Biochemist: Which surface of this archaeal histone family protein does the minibinder cover? Here are the sequences.

Target: MPRKTLIIPKAPLARLMEHAGAQRVGKDACEELSGFLIDYALAVAKKASEIAQHAGRKTVNAGDVKLAAK

Starting binder: MKKAIKKMKKLAKSIENPEARSIAKASAEAMEEKYESGESLEKIIIPGLVHAAILAEEVSPEKGADIIEEVLDEVLEELEKRENS

Predicted structure:
């Protein structure tokens, strides 16, 4: 089911990939990386919530986010 | 980086869903803590992405795109500073 989705701007994403070593970055590569990063970000958010819940907290802390992103 | 982090904290307050608001605030704080501890910039981006994804779902895709653009622009500026040192 379609939902509101984040769209990562292509130009800064391409520049970041070029800094990491890519000589040229195609539009297809930016789109694929964007989709992966969005999916990963949502998974991290879910995991951070689960970490807080296991600790008996309703509030997610910075530590939960940092742990979830490992 | 401080500009993006300050904006993230401000935008997180506008989220109506308290669970999502908590995660967005925590993400802004996590990004700030990683930046201040000197972690690699590719790791600092991750909390920024989490924050942007939550804004896109809870507020609008445009607000999410705005904040991730700000984050990426400031990361790229920081990378240039580190390379020119």
């Amino acid at each position: 089911m379609p939902r509101k989705t984040l769209i990562i701007p292509k130009a800064p994403l391409a520049r970041l990939m070029e800094h990491a070593g890519a000589q040229r970055v195609g539009k297809d590569a930016c789109e694929e990386l964007s989709g992966f990063l969005i999916d990963y970000a949502l998974a991290v958010a879910k995991k951070a919530s689960e970490i807080a819940q296991h600790a008996g907290r309703k509030t997610v802390n910075a530590g939960d986010v940092k742990l979830a992103a490992k | 980086m401080k500009k993006a982090i300050k904006k993230m904290k401000k935008l997180a307050k506008s989220i109506e869903n308290p669970e999502a608001r908590s995660i967005a605030k925590a993400s802004a704080e996590a990004m700030e803590e990683k930046y201040e501890s000197g972690e690699s910039l590719e790791k600092i981006i991750i909390p920024g992405l989490v924050h942007a994804a939550i804004l896109a779902e809870e507020v609008s895709p445009e607000k999410g795109a705005d904040i991730i653009e700000e984050v990426l622009d400031e990361v790229l500026e920081e990378l240039e500073k580190r390379e020119n040192s």

Structural biologist: A largely helical face and its neighbouring loops. Binder helix 2 lies along the target's Val60 to Lys66, helix 3 against its Leu37 to Ala45 and Leu6, and helix 4 along its Pro9 to His19. Every structure and binding outcome here is computed, not measured.

Biochemist: Each mutant is built on the best design so far, the incumbent. Is L76Y predicted to be favourable?

Structural biologist: Neutral, so the starting design stays. Leu76, in binder helix 4, packs against the target's Pro12, Arg15 and Leu16. Tyrosine trades Pro12 for His19, and binder Ala52 loses the target's Leu6. The gains and losses may cancel.

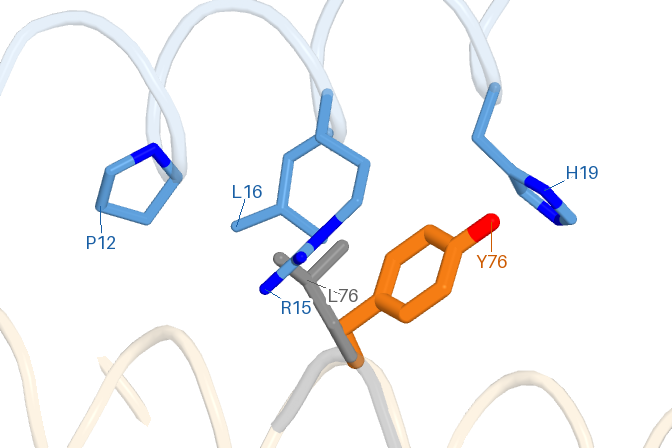
L76Y beside the target's Pro12, Arg15, Leu16 and His19, with the old side chain gray, the new one orange and target residues blue. These views use one predicted model apiece and draw its polar contacts as dashes; the text goes by what most predictions agree on, which may be fewer bonds.

Biochemist: Does S37E retain, exceed or fall short of the incumbent's predicted binding?

Structural biologist: It retains it, and is not adopted. Ser37, in binder helix 2, has no steady partner, while glutamate forms a salt bridge with the target's Lys66. Binder Glu33 already pairs with that lysine, so another acid may add little.

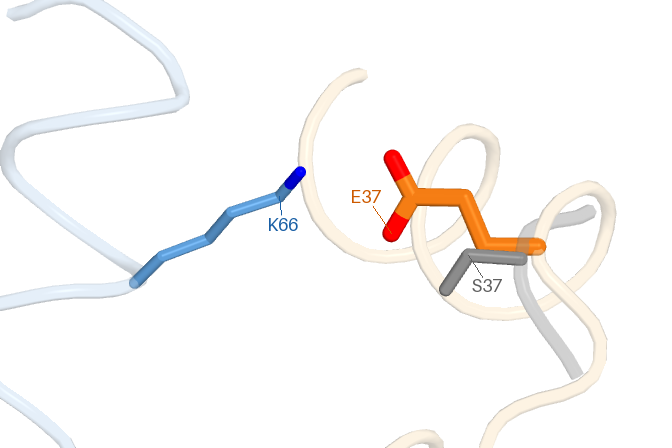
S37E with the target's Lys66.

Biochemist: Can K34L+L76Y be regarded as beneficial?

Structural biologist: Yes, it is predicted to be, and becomes the incumbent. Tyr76 again trades the target's Pro12 for His19. In binder helix 2, Leu34 packs against the target's Lys66 as Lys34 did, though Ala30 loses that contact. Since L76Y alone is neutral, the gain probably involves Leu34, which removes a positive charge beside another.

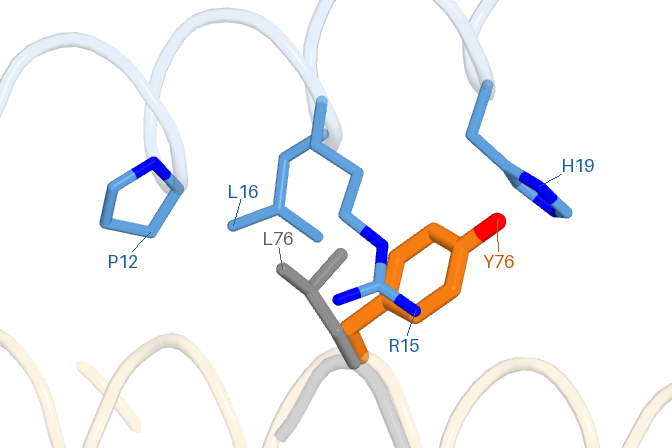
L76Y with the target's Pro12, Arg15, Leu16 and His19.

Biochemist: Is E33Q+I68L a favourable change?

Structural biologist: No, the prediction is unfavourable. In binder helix 4, Ile68 only grazes the target's Ile8 and Pro9, whereas leucine packs against both and Leu6. But Gln33 reduces the salt bridge with the target's Lys66 to a hydrogen bond. Losing the charge may outweigh the packing, though neither edit is tested alone.

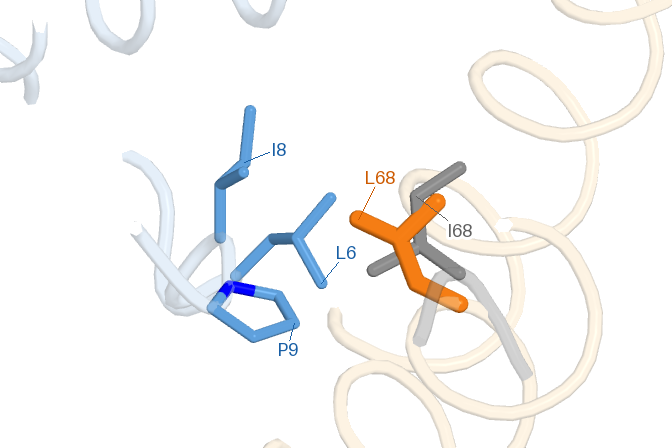
I68L with the target's Leu6, Ile8 and Pro9.

Biochemist: How does E19M compare with the incumbent?

Structural biologist: It exceeds it in predicted binding and takes over. Glu19, in binder helix 2, just brushes the target's Ser49. Methionine also brushes Lys58 and Val60, and binder Ser22 gains packing against the target's Thr59. The contacts are light, but a flexible nonpolar chain may let the helix settle against that loop.

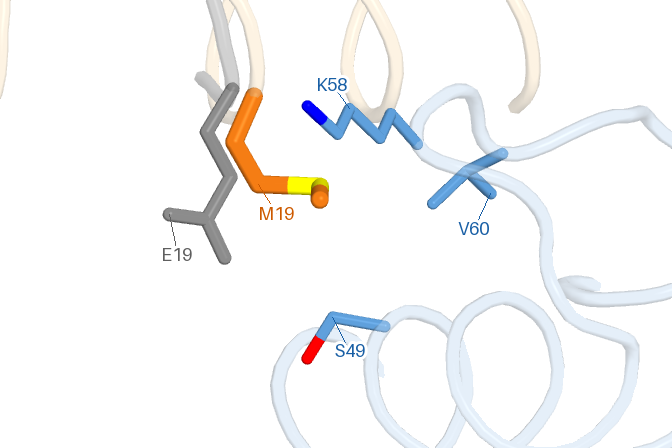
E19M with the target's Ser49, Lys58 and Val60.

Biochemist: Is S37E beneficial on this background?

Structural biologist: No, it is inconsequential in the model and is left out. Glutamate again reaches the target's Lys66 where serine has no lasting contact. A new salt bridge need not pay, perhaps because exposed charges are already well solvated.

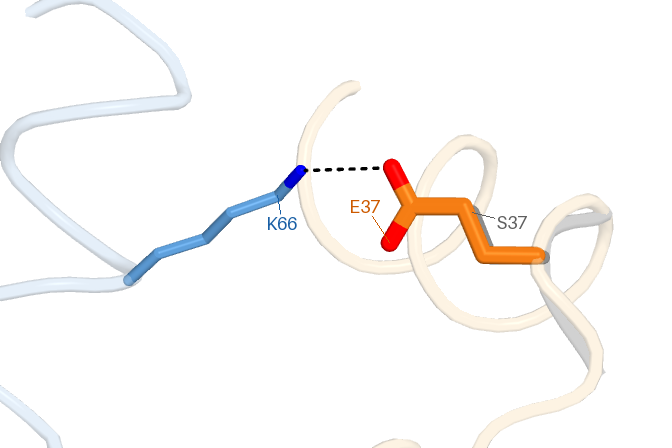
S37E beside the target's Lys66.

Biochemist: Would S22D+E57V be favourable?

Structural biologist: No, it is predicted to be far worse. Binder Ser22 packs against the target's Thr59 and hydrogen-bonds to the Val60 backbone. Aspartate loses both interactions, merely skimming Lys58 to Val60. In binder helix 3, position 57 swaps a faint contact with the target's Leu42 for one with Thr5. I suspect Asp22, which cannot donate a hydrogen bond as serine's hydroxyl can, but the edits are not separated.

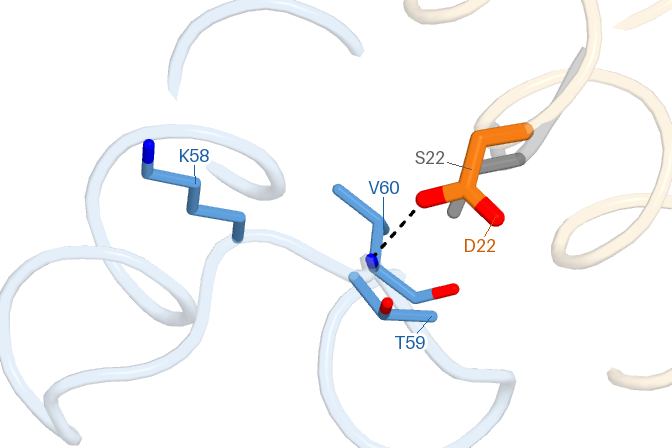
S22D with the target's Lys58, Thr59 and Val60.

Biochemist: Where does I46T+E57N+D73H+E83D stand against the incumbent?

Structural biologist: It falls short in the prediction. In binder helix 3, Thr46 still meets the target's Tyr40, with less nonpolar surface than isoleucine, and Asn57 grazes Thr5 instead of Leu42. In helix 4, His73 loses the salt bridge to the target's Arg15, and Asp83 keeps the hydrogen bond to His19 but not the packing. Several of these could contribute.

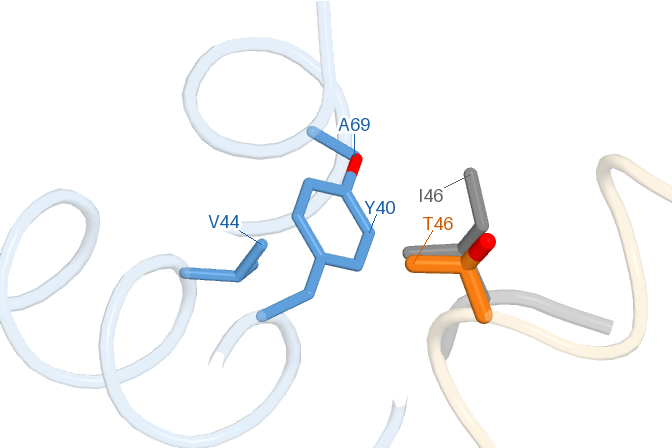
I46T with the target's Tyr40, Val44 and Ala69.

Biochemist: Can A52V+Y76N be considered beneficial?

Structural biologist: No, it is modelled as detrimental. Val52, in binder helix 3, packs against the target's Leu6 as alanine does. Asn76 stays against the target's Arg15 and Leu16 and hydrogen-bonds to the backbone of Pro12 and Leu16, but gives up His19. Binder Leu72 also loses Leu16. The new hydrogen bonds may not repay the lost packing, or valine may be too bulky.

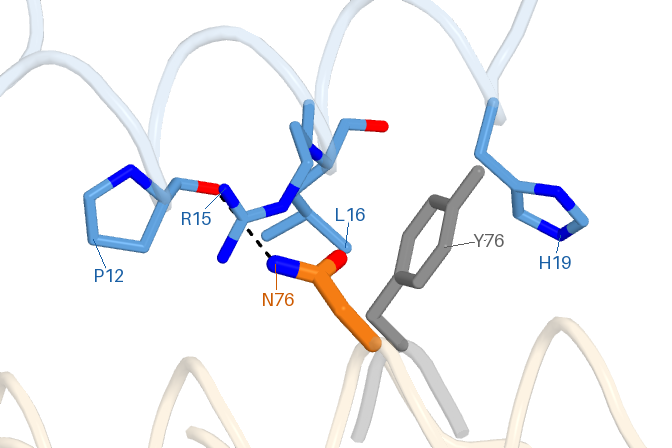
Y76N with the target's Pro12, Arg15, Leu16 and His19.

Biochemist: Is A52L+E69N favourable?

Structural biologist: No, it is predicted to be far worse, and the model cannot place the binder reliably. In the incumbent, Ala52 rests on the target's Leu6, and Glu69, in helix 4, on its Pro9. Leucine might overfill alanine's space, but there are no trustworthy new contacts to tell which edit matters.

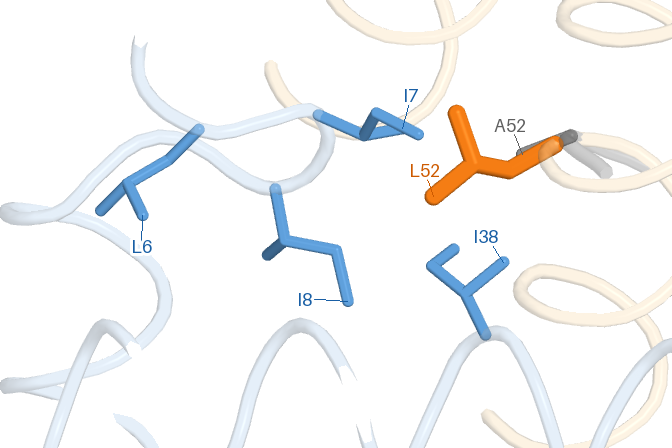
A52L with the target's Leu6, Ile7, Ile8 and Ile38.

Biochemist: Does E83S retain, exceed or fall short of the incumbent's binding?

Structural biologist: It is expected to fall short. Glu83, near the end of binder helix 4, both hydrogen-bonds to the target's His19 and packs against it. Serine hardly reaches the ring, suggesting that this position needs length as well as polarity.

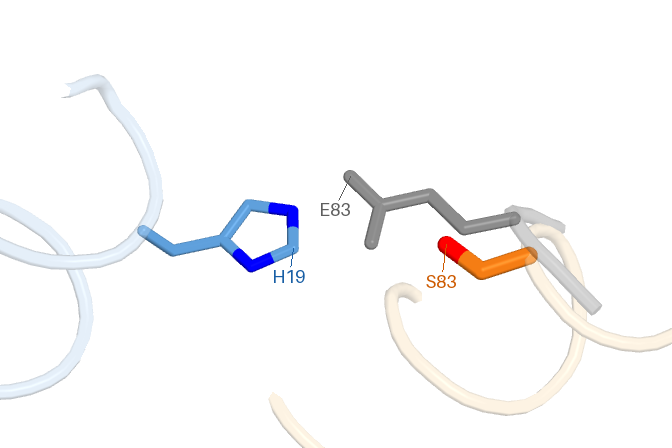
E83S with the target's His19.

Biochemist: Is A30V+Y76I beneficial?

Structural biologist: No, the model finds it detrimental. Binder Val30 keeps the target's Ala62 and Val65 and adds Lys66, while Ile76 exchanges His19 for Pro12. Elsewhere, binder Met19, Ser22 and Glu80 gain packing against the target's Lys58, Val60 and His19 respectively, but Leu34 loses Lys66 and Leu72 loses Leu16. These mixed contacts don't settle the cause, although both new side chains are beta-branched, which helices tend to disfavour.

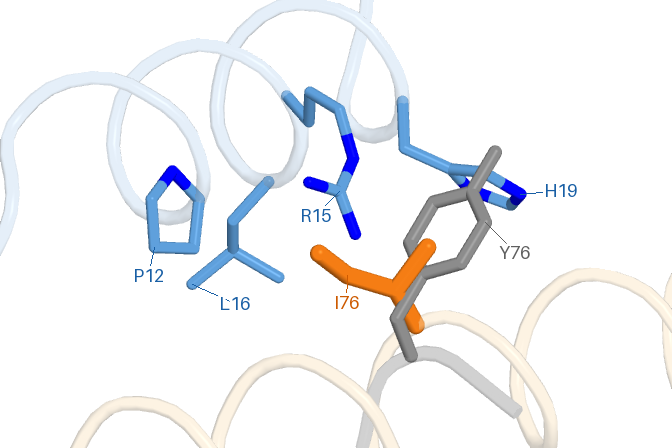
Y76I with the target's Pro12, Arg15, Leu16 and His19.

Biochemist: Is A65T+D73E a favourable change?

Structural biologist: No, it is computed to be unfavourable. In binder helix 4, Ala65 lightly touches the target's Leu6, Ile7 and Pro9, and threonine drops Pro9. Glu73 keeps aspartate's charge yet loses the salt bridge to the target's Arg15. That pairing may depend on side-chain length, though Thr65 could share the blame.

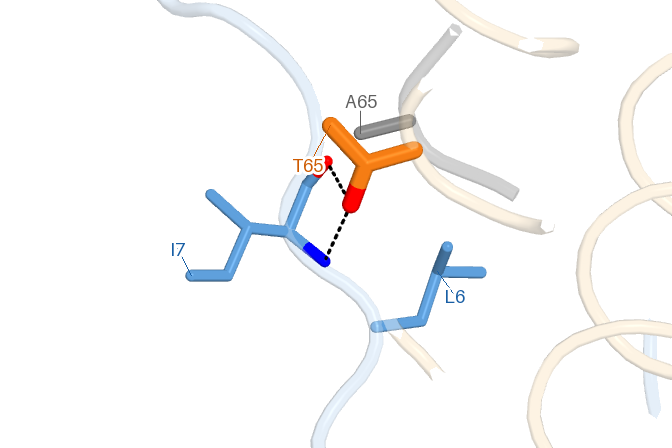
A65T with the target's Leu6 and Ile7.

Biochemist: How does A26F+V50Y measure up to the incumbent?

Structural biologist: It falls far short in the prediction, with no dependable binding arrangement. Ala26, in binder helix 2, ordinarily sits against the target's Val60 and Asn61, and Val50, in helix 3, against its Ala41, Val44 and Ala45. An aromatic ring at either close-fitting site could push the partners apart.

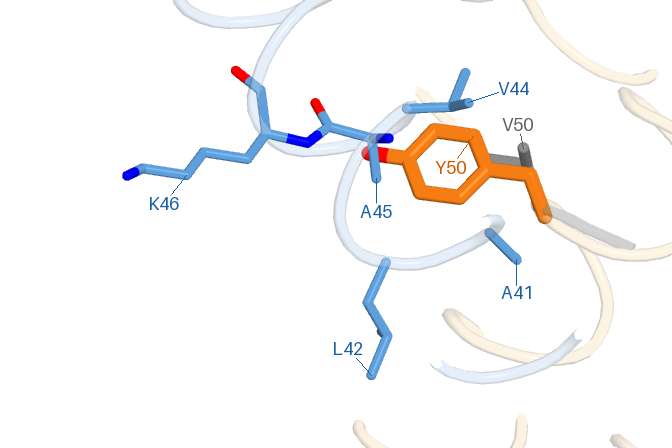
V50Y laid onto the earlier design's pose, with the target's Ala41, Leu42, Val44, Ala45 and Lys46.

Biochemist: Can E57K be regarded as beneficial?

Structural biologist: No, it is predicted to be inconsequential, so the incumbent stays. Binder Glu57 grazes the target's Leu42, and lysine grazes its Lys4 instead. Such a marginal position seems to tolerate charge reversal.

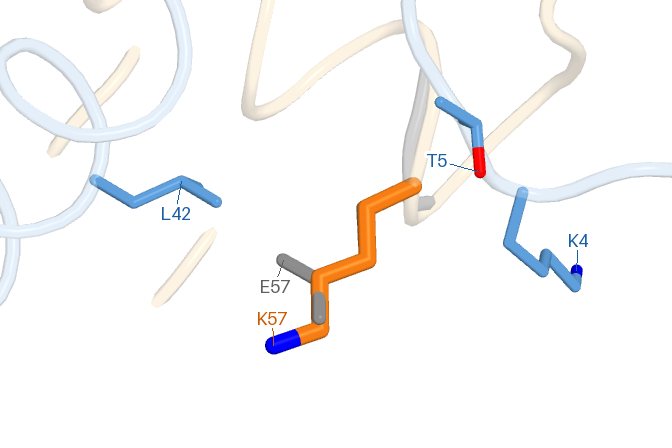
E57K with the target's Lys4, Thr5 and Leu42.

Biochemist: Would E69V+L72W+Y76E+L79N be favourable?

Structural biologist: No, this recasting of binder helix 4 is predicted to be unfavourable. Trp72 keeps the target's Pro12 and Leu16, adds Leu13 and hydrogen-bonds to the Pro12 backbone, and binder Ile68 picks up Leu6. Glu76 gains a salt bridge to the target's Arg15 but leaves Leu16. Meanwhile Val69 slips from the target's Pro9, Asn79 scarcely meets His19, and binder Glu83 loses His19 altogether. Those losses may outweigh the gains.

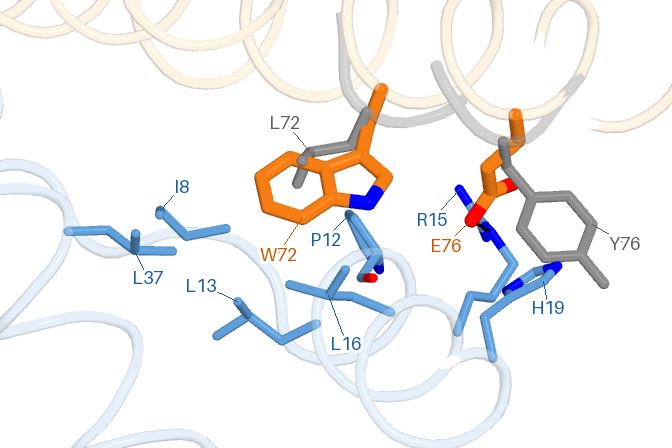
L72W+Y76E with the target's Ile8, Pro12, Leu13, Arg15, Leu16, His19 and Leu37.

Biochemist: Does E16D+N17S+E57K+I67L retain, exceed or fall short of the incumbent's binding?

Structural biologist: It exceeds it in the prediction and becomes the incumbent. Binder positions 16 and 17, in a loop, and 67, in helix 4, have no steady target contact before or after. Lys57 again brushes the target's Lys4 in place of Leu42, a neutral change by itself. The contacts don't explain the gain, which might come from the binder's own fold.

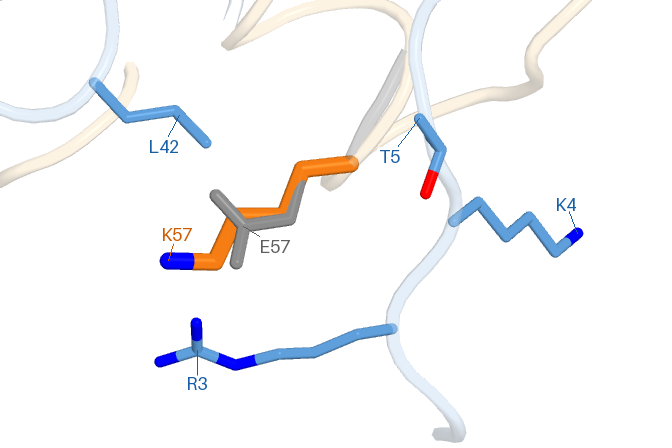
E57K with the target's Arg3, Lys4, Thr5 and Leu42.

Biochemist: Is Y76Q beneficial?

Structural biologist: No, it is predicted to be detrimental. Binder Tyr76 spans the target's Arg15, Leu16 and His19. Glutamine packs against and hydrogen-bonds to His19 but abandons the other two, and binder Leu72 loses Leu16. Broad packing appears to be worth more here than a hydrogen bond.

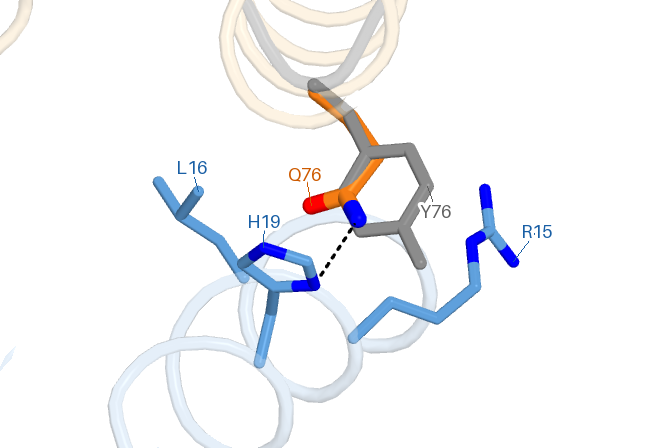
Y76Q with the target's Arg15, Leu16 and His19.

Biochemist: Which design is best overall?

Structural biologist: The one carrying E16D+N17S+E19M+K34L+E57K+I67L+L76Y. Its predicted binding is far better than the starting design's, and its interface is modelled with confidence.

Final binder: MKKAIKKMKKLAKSIDSPMARSIAKASAEAMEELYESGESLEKIIIPGLVHAAILAKEVSPEKGADLIEEVLDEVYEELEKRENS

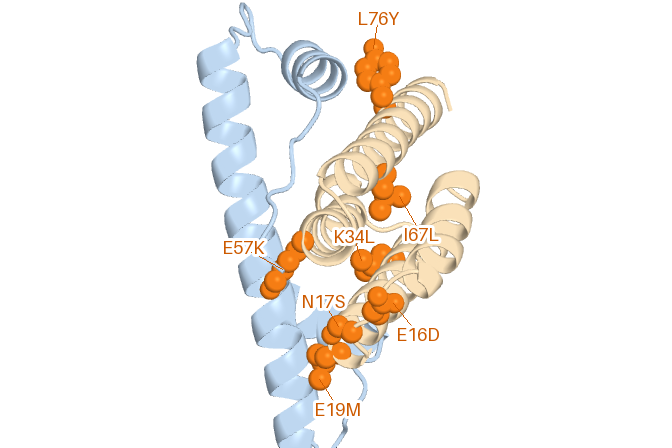
The final complex, with the target pale blue, the binder pale orange and side chains that differ from the start as orange spheres.

Biochemist: So what does this target want from a binder?

Structural biologist: The predictions favour close nonpolar packing with well-placed polar partners. In binder helix 2, that means Ser22 at the target's Val60 backbone, Ile23 against its Ala45 and Val60, small residues at 26 and 30, and methionine at 19. The target's Lys66 suits Glu33 with a nonpolar Leu34 alongside.

In binder helix 3, Ile46, Leu49, Val50 and Ala53 cover the target's Leu37 to Ala45, while Ala52 and Ala56 meet its Leu6. In helix 4, Leu72, Val75, Tyr76 and Leu79 cover the target's Pro12 to His19, with Asp73 paired to its Arg15 and a long Glu83 reaching His19. Leucine at 76 does about as well as tyrosine in the starting design.

The predictions argue against shortening binder Glu83 to serine or trading the packing at 76 for polar contacts. Less certainly, since those edits come in groups, they disfavour bulk at 26, 50 and 52 and replacing Ser22, Glu33 or Asp73. Another acid aimed at the target's Lys66 brings no clear predicted gain.